# Sequence changes in a nanobody designed against YbeY

The target was YbeY, a bacterial endoribonuclease involved in ribosomal RNA maturation. The site combined a helical segment, neighbouring strands and an adjoining loop.

Target sequence: MTVEPQADEAGIQTEIAVLSDLWDGLPEAEEIVRRAVDAVVARDDMTIPPDAELSVALADDAMVQRLNREYRAKDKPTNVLSFPAAHGPLLGDVVVAYETLVSEAGEEGLAPADHLTHLTIHGLLHLLGYDHETEAEAVAMEAMETSILAGLGIADPHATGRMMPDGPHARP

Starting nanobody: QVQLVESGGGLVQAGGSLRLSCAASGFTSGISSAAWYRQAPGKEREWVAAISSVFGYTKYADSVKGRFTISRDNAKNTVYLQMNSLKPEDTAVYYCYVRSMGEYWGQGTQVTVSA

Here is the predicted structure of the unmutated complex.
Amino acid sequence: MTVEPQADEAGIQTEIAVLSDLWDGLPEAEEIVRRAVDAVVARDDMTIPPDAELSVALADDAMVQRLNREYRAKDKPTNVLSFPAAHGPLLGDVVVAYETLVSEAGEEGLAPADHLTHLTIHGLLHLLGYDHETEAEAVAMEAMETSILAGLGIADPHATGRMMPDGPHARP
Amino acid sequence: QVQLVESGGGLVQAGGSLRLSCAASGFTSGISSAAWYRQAPGKEREWVAAISSVFGYTKYADSVKGRFTISRDNAKNTVYLQMNSLKPEDTAVYYCYVRSMGEYWGQGTQVTVSA
């Protein structure tokens, strides 16, 4: 038995790199990422290329800012970056910034684990060809994200059952 | 403005080596991922090798595994394909494909491997 594959033959072979000690603050992060990937793969309306591979980097704001500057011509951090690969079966890279993840979770009243799940799904859907170029595309992608999160028992991050009337980010 | 220029092709005897280069100019950001494709006469274009953008992961078609090596030098915005132990079956036009803030194809460079 080889030890290199992380998923079964029907899933996405996911390599996870923990590139910052800050992730000690969320020690289940690798399991969370794998569960998020599995949830995307499990959908019956999702086409996954055979032998698909994914790279996930659990990084920090400084690293994401450098990548954003180098590959996107933007010199600032962001929560997640996706870099499509030039050829399948490798889908590409998803890179998550720890500090921004935790800050956004705090602002939105989310568990950091739930936010990581969402950002992983979001990044993976981009690599699978979903996009935000039009309003219709954005609505469709958000609906897909919400549906996958609901299957994991995670509340819709864009729909609060209760208004947060004193926050400027009460509606995400 | 944005250009990919392949070089390093030519005529070589079987068993020989060539190194292809793909130099990107006019890019405002680095090469996030790249691949080489080839097209032999009368055949469809086929993938040869790819390199993942930020972490350097590489993959190869079975027909070239162990003989070809893709690499990247982001300081020069250049992608390479080192081709060793060449066979007549490797004869094709080789195309560089690059992703950055968009998708770009080179014009191609001819590789001819004589028996």

Numbering was sequential along each chain, not by an antibody scheme. Initially, CDR1 lay beside target Glu70 and Tyr71, CDR2 covered the strands around target Asp93, and CDR3 and the framework met the target's Pro84–His87 stretch. All structures and mutation effects were computed rather than measured. Each mutant was made from, and compared with, the best design so far.

## p.Ile31Asn, p.Ser52Thr, p.Ser53Arg and p.Arg99Ser

Binder Ile31 grazed target Tyr71, Ser52 and Ser53 hydrogen-bonded to target Asp93, and Arg99 rested on target Pro84 and Ala86. Introduced together, the mutations severely compromised predicted affinity. No reliable pose emerged, leaving the cause unresolved.

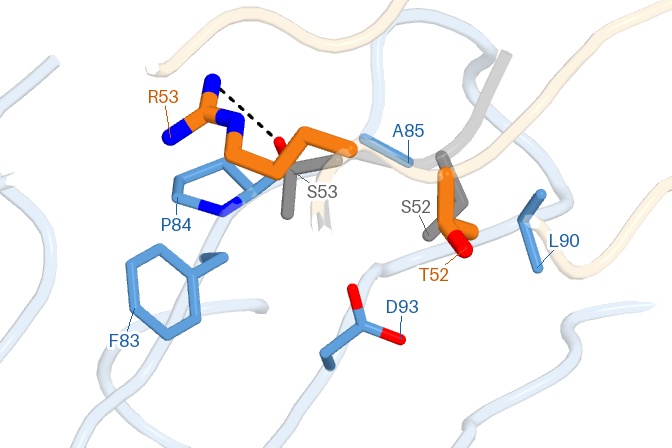
Binder p.Ser52Thr and p.Ser53Arg near target Phe83, Leu90 and Asp93, with old side chains gray, new ones orange and target residues blue. The close-ups each come from a single predicted structure, whose polar contacts are dashed; the text counts only contacts that most of the models share.

## p.Ser33Ala and p.Ala34Gly

Binder Ser33 hydrogen-bonded to the target backbone at Pro84 and Ala86, which binder Ala34 only brushed. Predicted affinity improved, and both mutations were carried forward. Binder Ala33 packed against target Ala85, while Gly34 made no stable contact. Binder Trp47 and Ala50 gained contacts with target Pro89 and Leu90, respectively, suggesting that smaller residues let this loop settle differently.

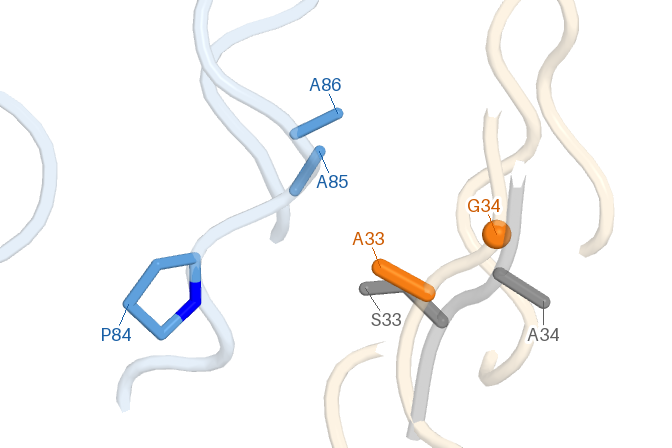
Binder p.Ser33Ala and p.Ala34Gly beside target Pro84, Ala85 and Ala86.

## p.Ser52Lys and p.Arg99Leu

Binder Ser52 hydrogen-bonded to target Asp93, and Arg99 contacted target Pro84 and the Ala85 backbone. The mutant was predicted to be a much worse binder and could not be placed confidently. Lysine might have complemented the aspartate's charge but was possibly too long; the loss of arginine could equally have mattered.

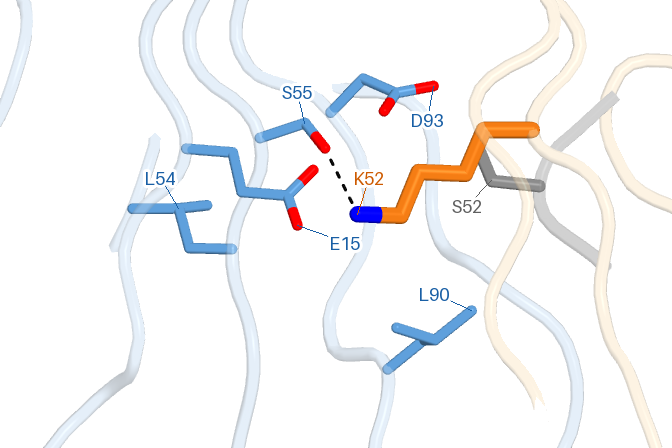
Binder p.Ser52Lys with target Ser55, Leu90 and Asp93.

## p.Ile31Pro, p.Ser52Lys, p.Phe55Leu and p.Met101Leu

Binder Ile31 skimmed target Tyr71, Ser52 bonded to target Asp93, and Met101 touched target Arg72. Binder Phe55 covered target Leu19, Ala57, Asp93 and Val95. These mutations likely made a far poorer binder than the best design so far. The pose was again uncertain, casting suspicion on the recurring binder Lys52 without isolating it.

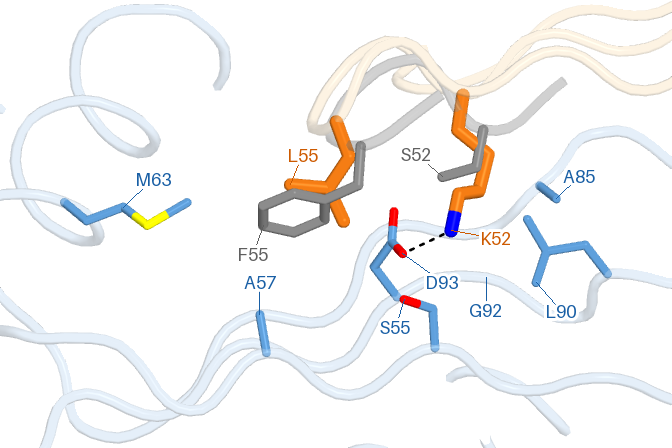
Binder p.Phe55Leu and p.Ser52Lys with target Ala57, Leu90 and Asp93.

## p.Ile31Val, p.Phe55Leu, p.Tyr57Phe and p.Lys59Arg

Binder Ile31 bordered target Tyr71, Phe55 covered the strands, Tyr57 lay on target Glu15 and Ser55, and Lys59 formed salt bridges with target Asp51 and Glu53. The mutations sharply lowered predicted affinity. The pose shifted, breaking the backbone hydrogen bond from binder Gly30 to target Glu70. Binder Arg59 retained target Glu53 but lost Asp51, Pro89 and Leu90, so its broader tip may have fitted less well than lysine's.

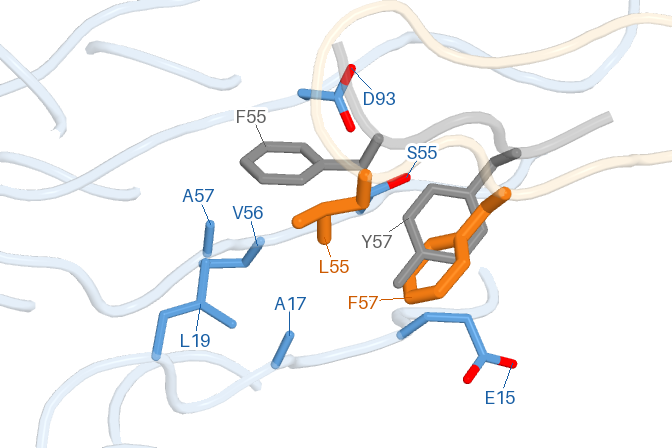
Binder p.Phe55Leu and p.Tyr57Phe with target Glu15, Ser55 and Ala57.

## p.Gly30Asn, p.Ile51Tyr, p.Phe55Ser and p.Glu103Asp

Binder Gly30 bonded to the target Glu70 backbone, Ile51 grazed target Leu90, Phe55 lay across the strands, and Glu103 hydrogen-bonded to target His87. Predicted affinity was diminished. Binder Asn30 touched target Tyr71 instead, Tyr51 and the shortened Asp103 had no steady partner, and Ser55 traded nonpolar packing for a hydrogen bond to target Asp93. Any of these losses could have contributed.

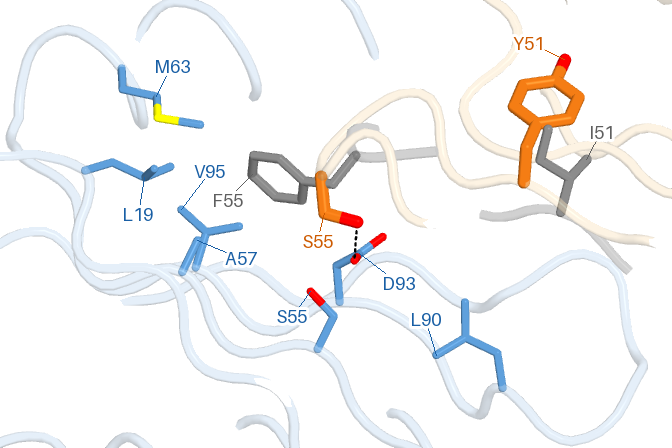
Binder p.Phe55Ser and p.Ile51Tyr with target Ala57, Leu90 and Asp93.

## p.Ser52Thr and p.Tyr57Ser

Binder Ser52 bonded to target Asp93, and Tyr57 rested on target Glu15 and Ser55. The pair was probably neutral for predicted binding and was not retained. Binder Thr52 packed against target Leu90 and Asp93 without the hydrogen bond, while binder Ser57 hydrogen-bonded to target Ser55. Gains and losses apparently balanced.

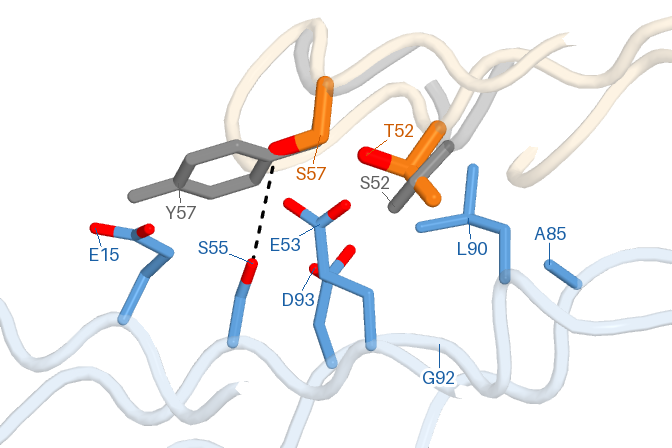
Binder p.Tyr57Ser and p.Ser52Thr with target Ser55, Leu90 and Asp93.

## p.Ser29Trp and p.Tyr97Val

Binder Ser29 lightly touched target Glu70, Tyr71 and Ala73, while Tyr97 packed against target Ala86 and His87. The mutant was predicted to bind less well than the best design so far. Binder Trp29 reached target Arg72, but Val97 lost target His87, as might be expected on replacing a ring with a short branch.

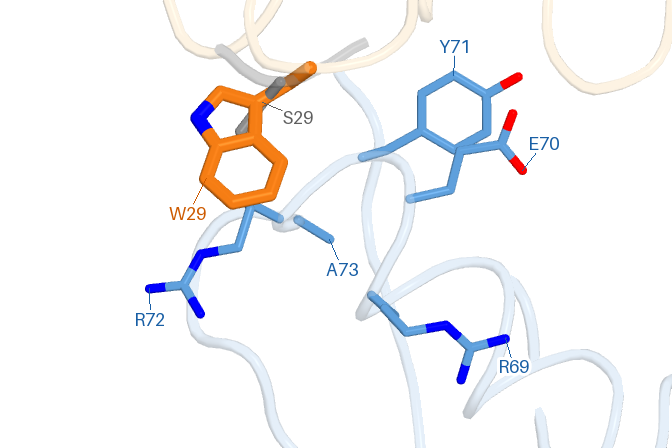
Binder p.Ser29Trp beside target Tyr71, Arg72 and Ala73.

## p.Ser32Pro and p.Tyr57Leu

Binder Ser32 lay against target Tyr71, and Tyr57 against target Glu15 and Ser55. Together, the mutations greatly compromised predicted affinity. Both replacements kept those partners, and binder Leu57 added target Glu53 and Leu90. However, binder Val54 left target Tyr71 and binder Glu103 left target His87. Proline's rigid backbone may have disturbed the fit.

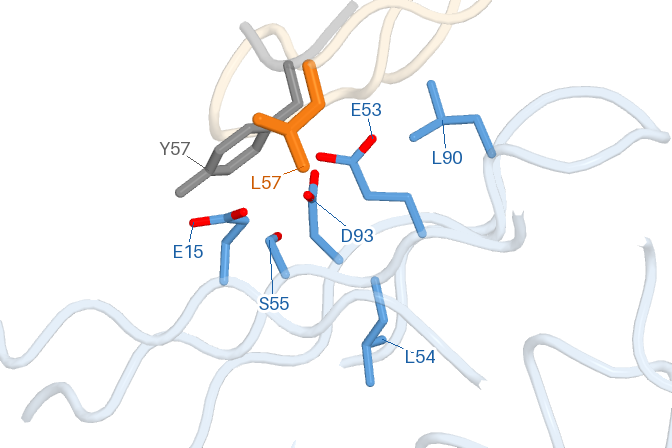
Binder p.Tyr57Leu with target Glu15, Glu53, Ser55 and Leu90.

## p.Ser29Val, p.Ser52Thr, p.Phe55Leu and p.Tyr57Ser

Binder Ser29 skirted target Tyr71, Ser52 bonded to target Asp93, and Phe55 and Tyr57 covered the strands. Predicted affinity rose, and this mutant became the best design so far. Binder Val29 packed against target Tyr71 and Ala73, Thr52 combined the target Asp93 bond with packing on target Leu90, and Ser57 bonded to target Ser55. Binder Leu55 sat on target Ser55 and Ala57, its backbone bonding to target Asp93.

Because p.Ser52Thr with p.Tyr57Ser had been neutral, the gain probably required binder Val29, Leu55 or both. Leu55 had also appeared in unfavorable mutants, so any benefit may have depended on its neighbours.

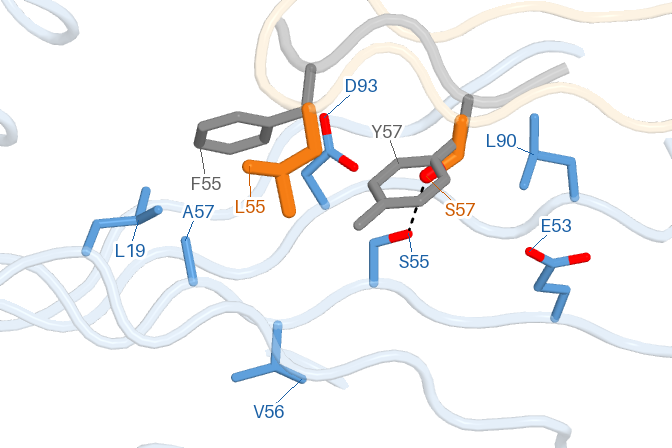
Binder p.Phe55Leu and p.Tyr57Ser with target Ser55, Ala57 and Asp93.

## p.Val29Trp and p.Ile31Met

Binder Val29 contacted target Tyr71 and Ala73, while Ile31 only brushed that tyrosine. The mutant was predicted to be a worse binder. Binder Trp29 exchanged target Ala73 for Arg72, and Met31 remained marginal. As in the earlier tryptophan mutant, the large ring may have suited this helix end poorly.

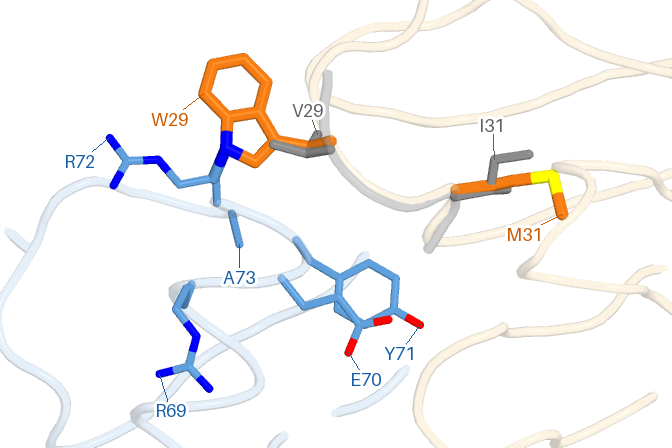
Binder p.Val29Trp and p.Ile31Met near target Tyr71, Arg72 and Ala73.

## p.Tyr97Gln and p.Arg99Tyr

Binder Tyr97 rested on target Ala86 and His87, and Arg99 on target Pro84 and Ala85. These mutations likely gave a poorer binder than the best design so far. Binder Gln97 kept only target Ala86, Tyr99 kept only target Pro84, and binder Tyr37 lost its bond to the target His87 backbone. Thinner coverage of this loop plausibly explained the decline.

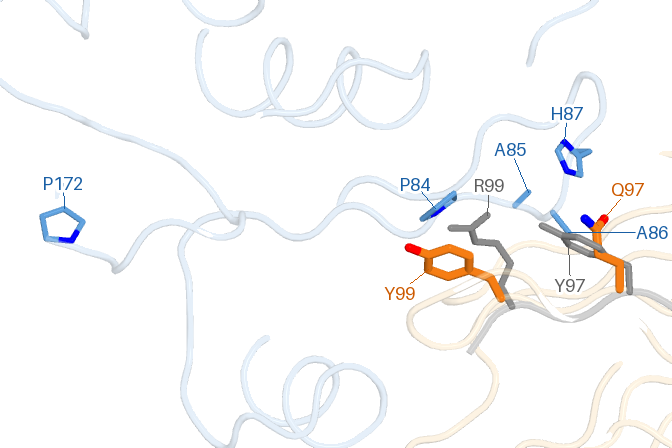
Binder p.Arg99Tyr and p.Tyr97Gln along target Pro84 to His87.

## p.Val29Leu and p.Ser32Tyr

Binder Val29 touched target Tyr71 and Ala73, and Ser32 touched target Tyr71 and Phe83. Predicted affinity was essentially conserved, and the mutations were not kept. Neither new residue held a contact, and binder Gly30 lost its backbone bond. Binder Ile31 instead packed against target Leu67, Glu70 and Tyr71, apparently compensating.

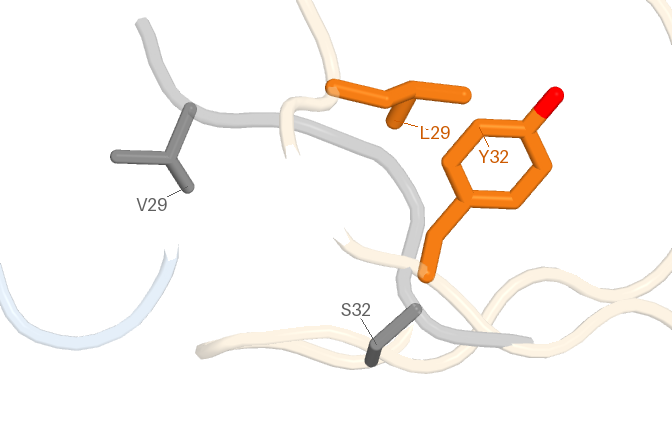
Binder p.Val29Leu and p.Ser32Tyr, with the old binder laid onto the new pose and no target residue close enough to draw.

## p.Ser53Phe and p.Thr58Ile

Binder Ser53 packed against target Tyr71, while Thr58 grazed target Glu53 and Leu90. Predicted affinity increased, and both mutations were carried forward. Binder Phe53 made only slight contact with target Tyr71, as did Ile58 with target Leu90, so the contacts did not explain the gain.

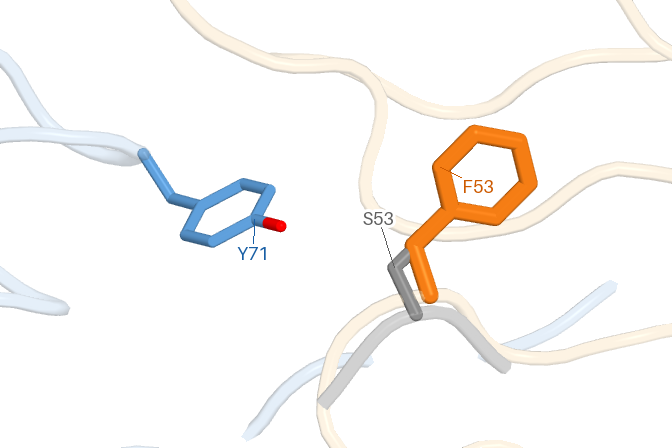
Binder p.Ser53Phe beside target Tyr71.

## p.Ser32Pro, p.Ser57Gly, p.Ile58Thr and p.Met101Leu

Binder Ser32 touched target Tyr71 and Phe83, and Ser57 bonded to target Ser55. Binder Ile58 skimmed target Leu90, and Met101 skimmed target Tyr71 and Arg72. The mutant was predicted to bind far less well. Binder Pro32 lost target Phe83, Gly57 lacked the hydrogen-bonding hydroxyl, and the binder Gly30 backbone bond disappeared. Proline may again have strained CDR1, although it was never tested alone.

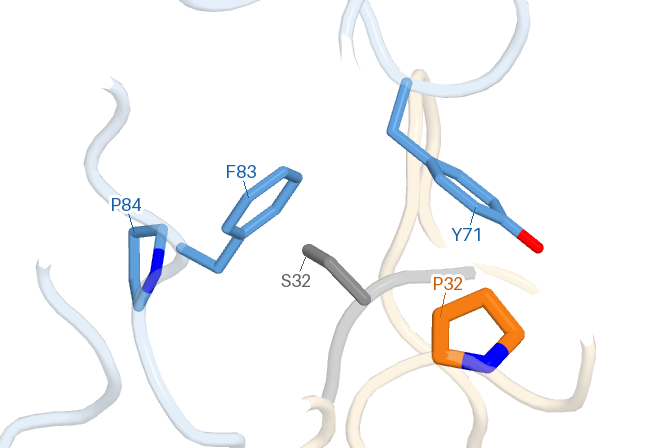
Binder p.Ser32Pro with target Tyr71, Phe83 and Pro84.

## p.Thr52Glu and p.Leu55Ile

Binder Thr52 and the Leu55 backbone hydrogen-bonded to target Asp93, while Leu55 also lay along target Ser55, Val56 and Ala57. The mutant was likely a much poorer binder than the best design so far. Both bonds vanished, binder Glu52 brought negative charge close to target Asp93, and Ile55 lost target Ser55 and Val56. Repulsion and reduced packing probably both contributed.

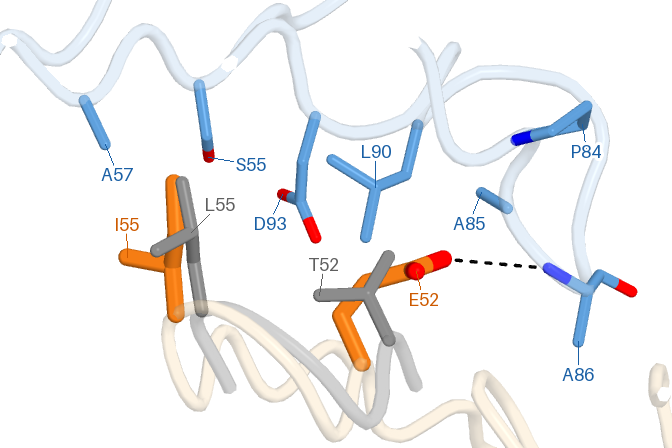
Binder p.Thr52Glu and p.Leu55Ile with target Ala57, Leu90 and Asp93.

## The resulting design

The best design overall carried p.Ser29Val, p.Ser33Ala, p.Ala34Gly, p.Ser52Thr, p.Ser53Phe, p.Phe55Leu, p.Tyr57Ser and p.Thr58Ile. It had a confidently modelled interface and was predicted to bind far better than the starting nanobody.

Final nanobody: QVQLVESGGGLVQAGGSLRLSCAASGFTVGISAGAWYRQAPGKEREWVAAITFVLGSIKYADSVKGRFTISRDNAKNTVYLQMNSLKPEDTAVYYCYVRSMGEYWGQGTQVTVSA

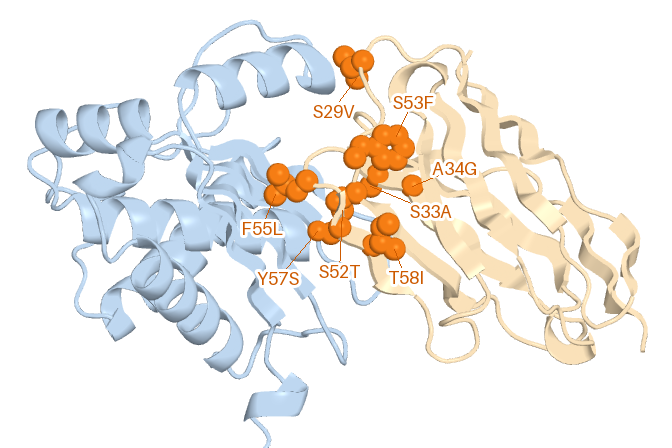
The final complex, with the target pale blue, the binder pale orange and side chains differing from the start as orange spheres.

## What the predictions favored

On the strands, the predictions favored a small hydroxyl residue at binder position 52 facing target Asp93, with binder Leu55 packing alongside and Ser57 bonding to target Ser55. Binder Val54 linked this patch to target Leu67, Tyr71 and Phe83, while binder Lys59 paired with target Asp51 and Glu53. At the helix, they favored compact binder Val29 and Ser32 against target Tyr71, with Gly30 bonding to the target Glu70 backbone, though another CDR1 arrangement did comparably.

Along the target's Pro84–Leu90 stretch, they favored small residues at binder positions 33 and 34, with binder Tyr37, Trp47, Tyr97, Arg99 and Glu103 preserved. Binder Phe53 and Ile58 helped as a pair, for unclear reasons.

Predicted affinity fell in every mutant with a long, charged residue at binder position 52, tryptophan at 29, proline at 32, or a replacement at 97 or 99. These appeared best avoided, although each was tested only alongside other mutations.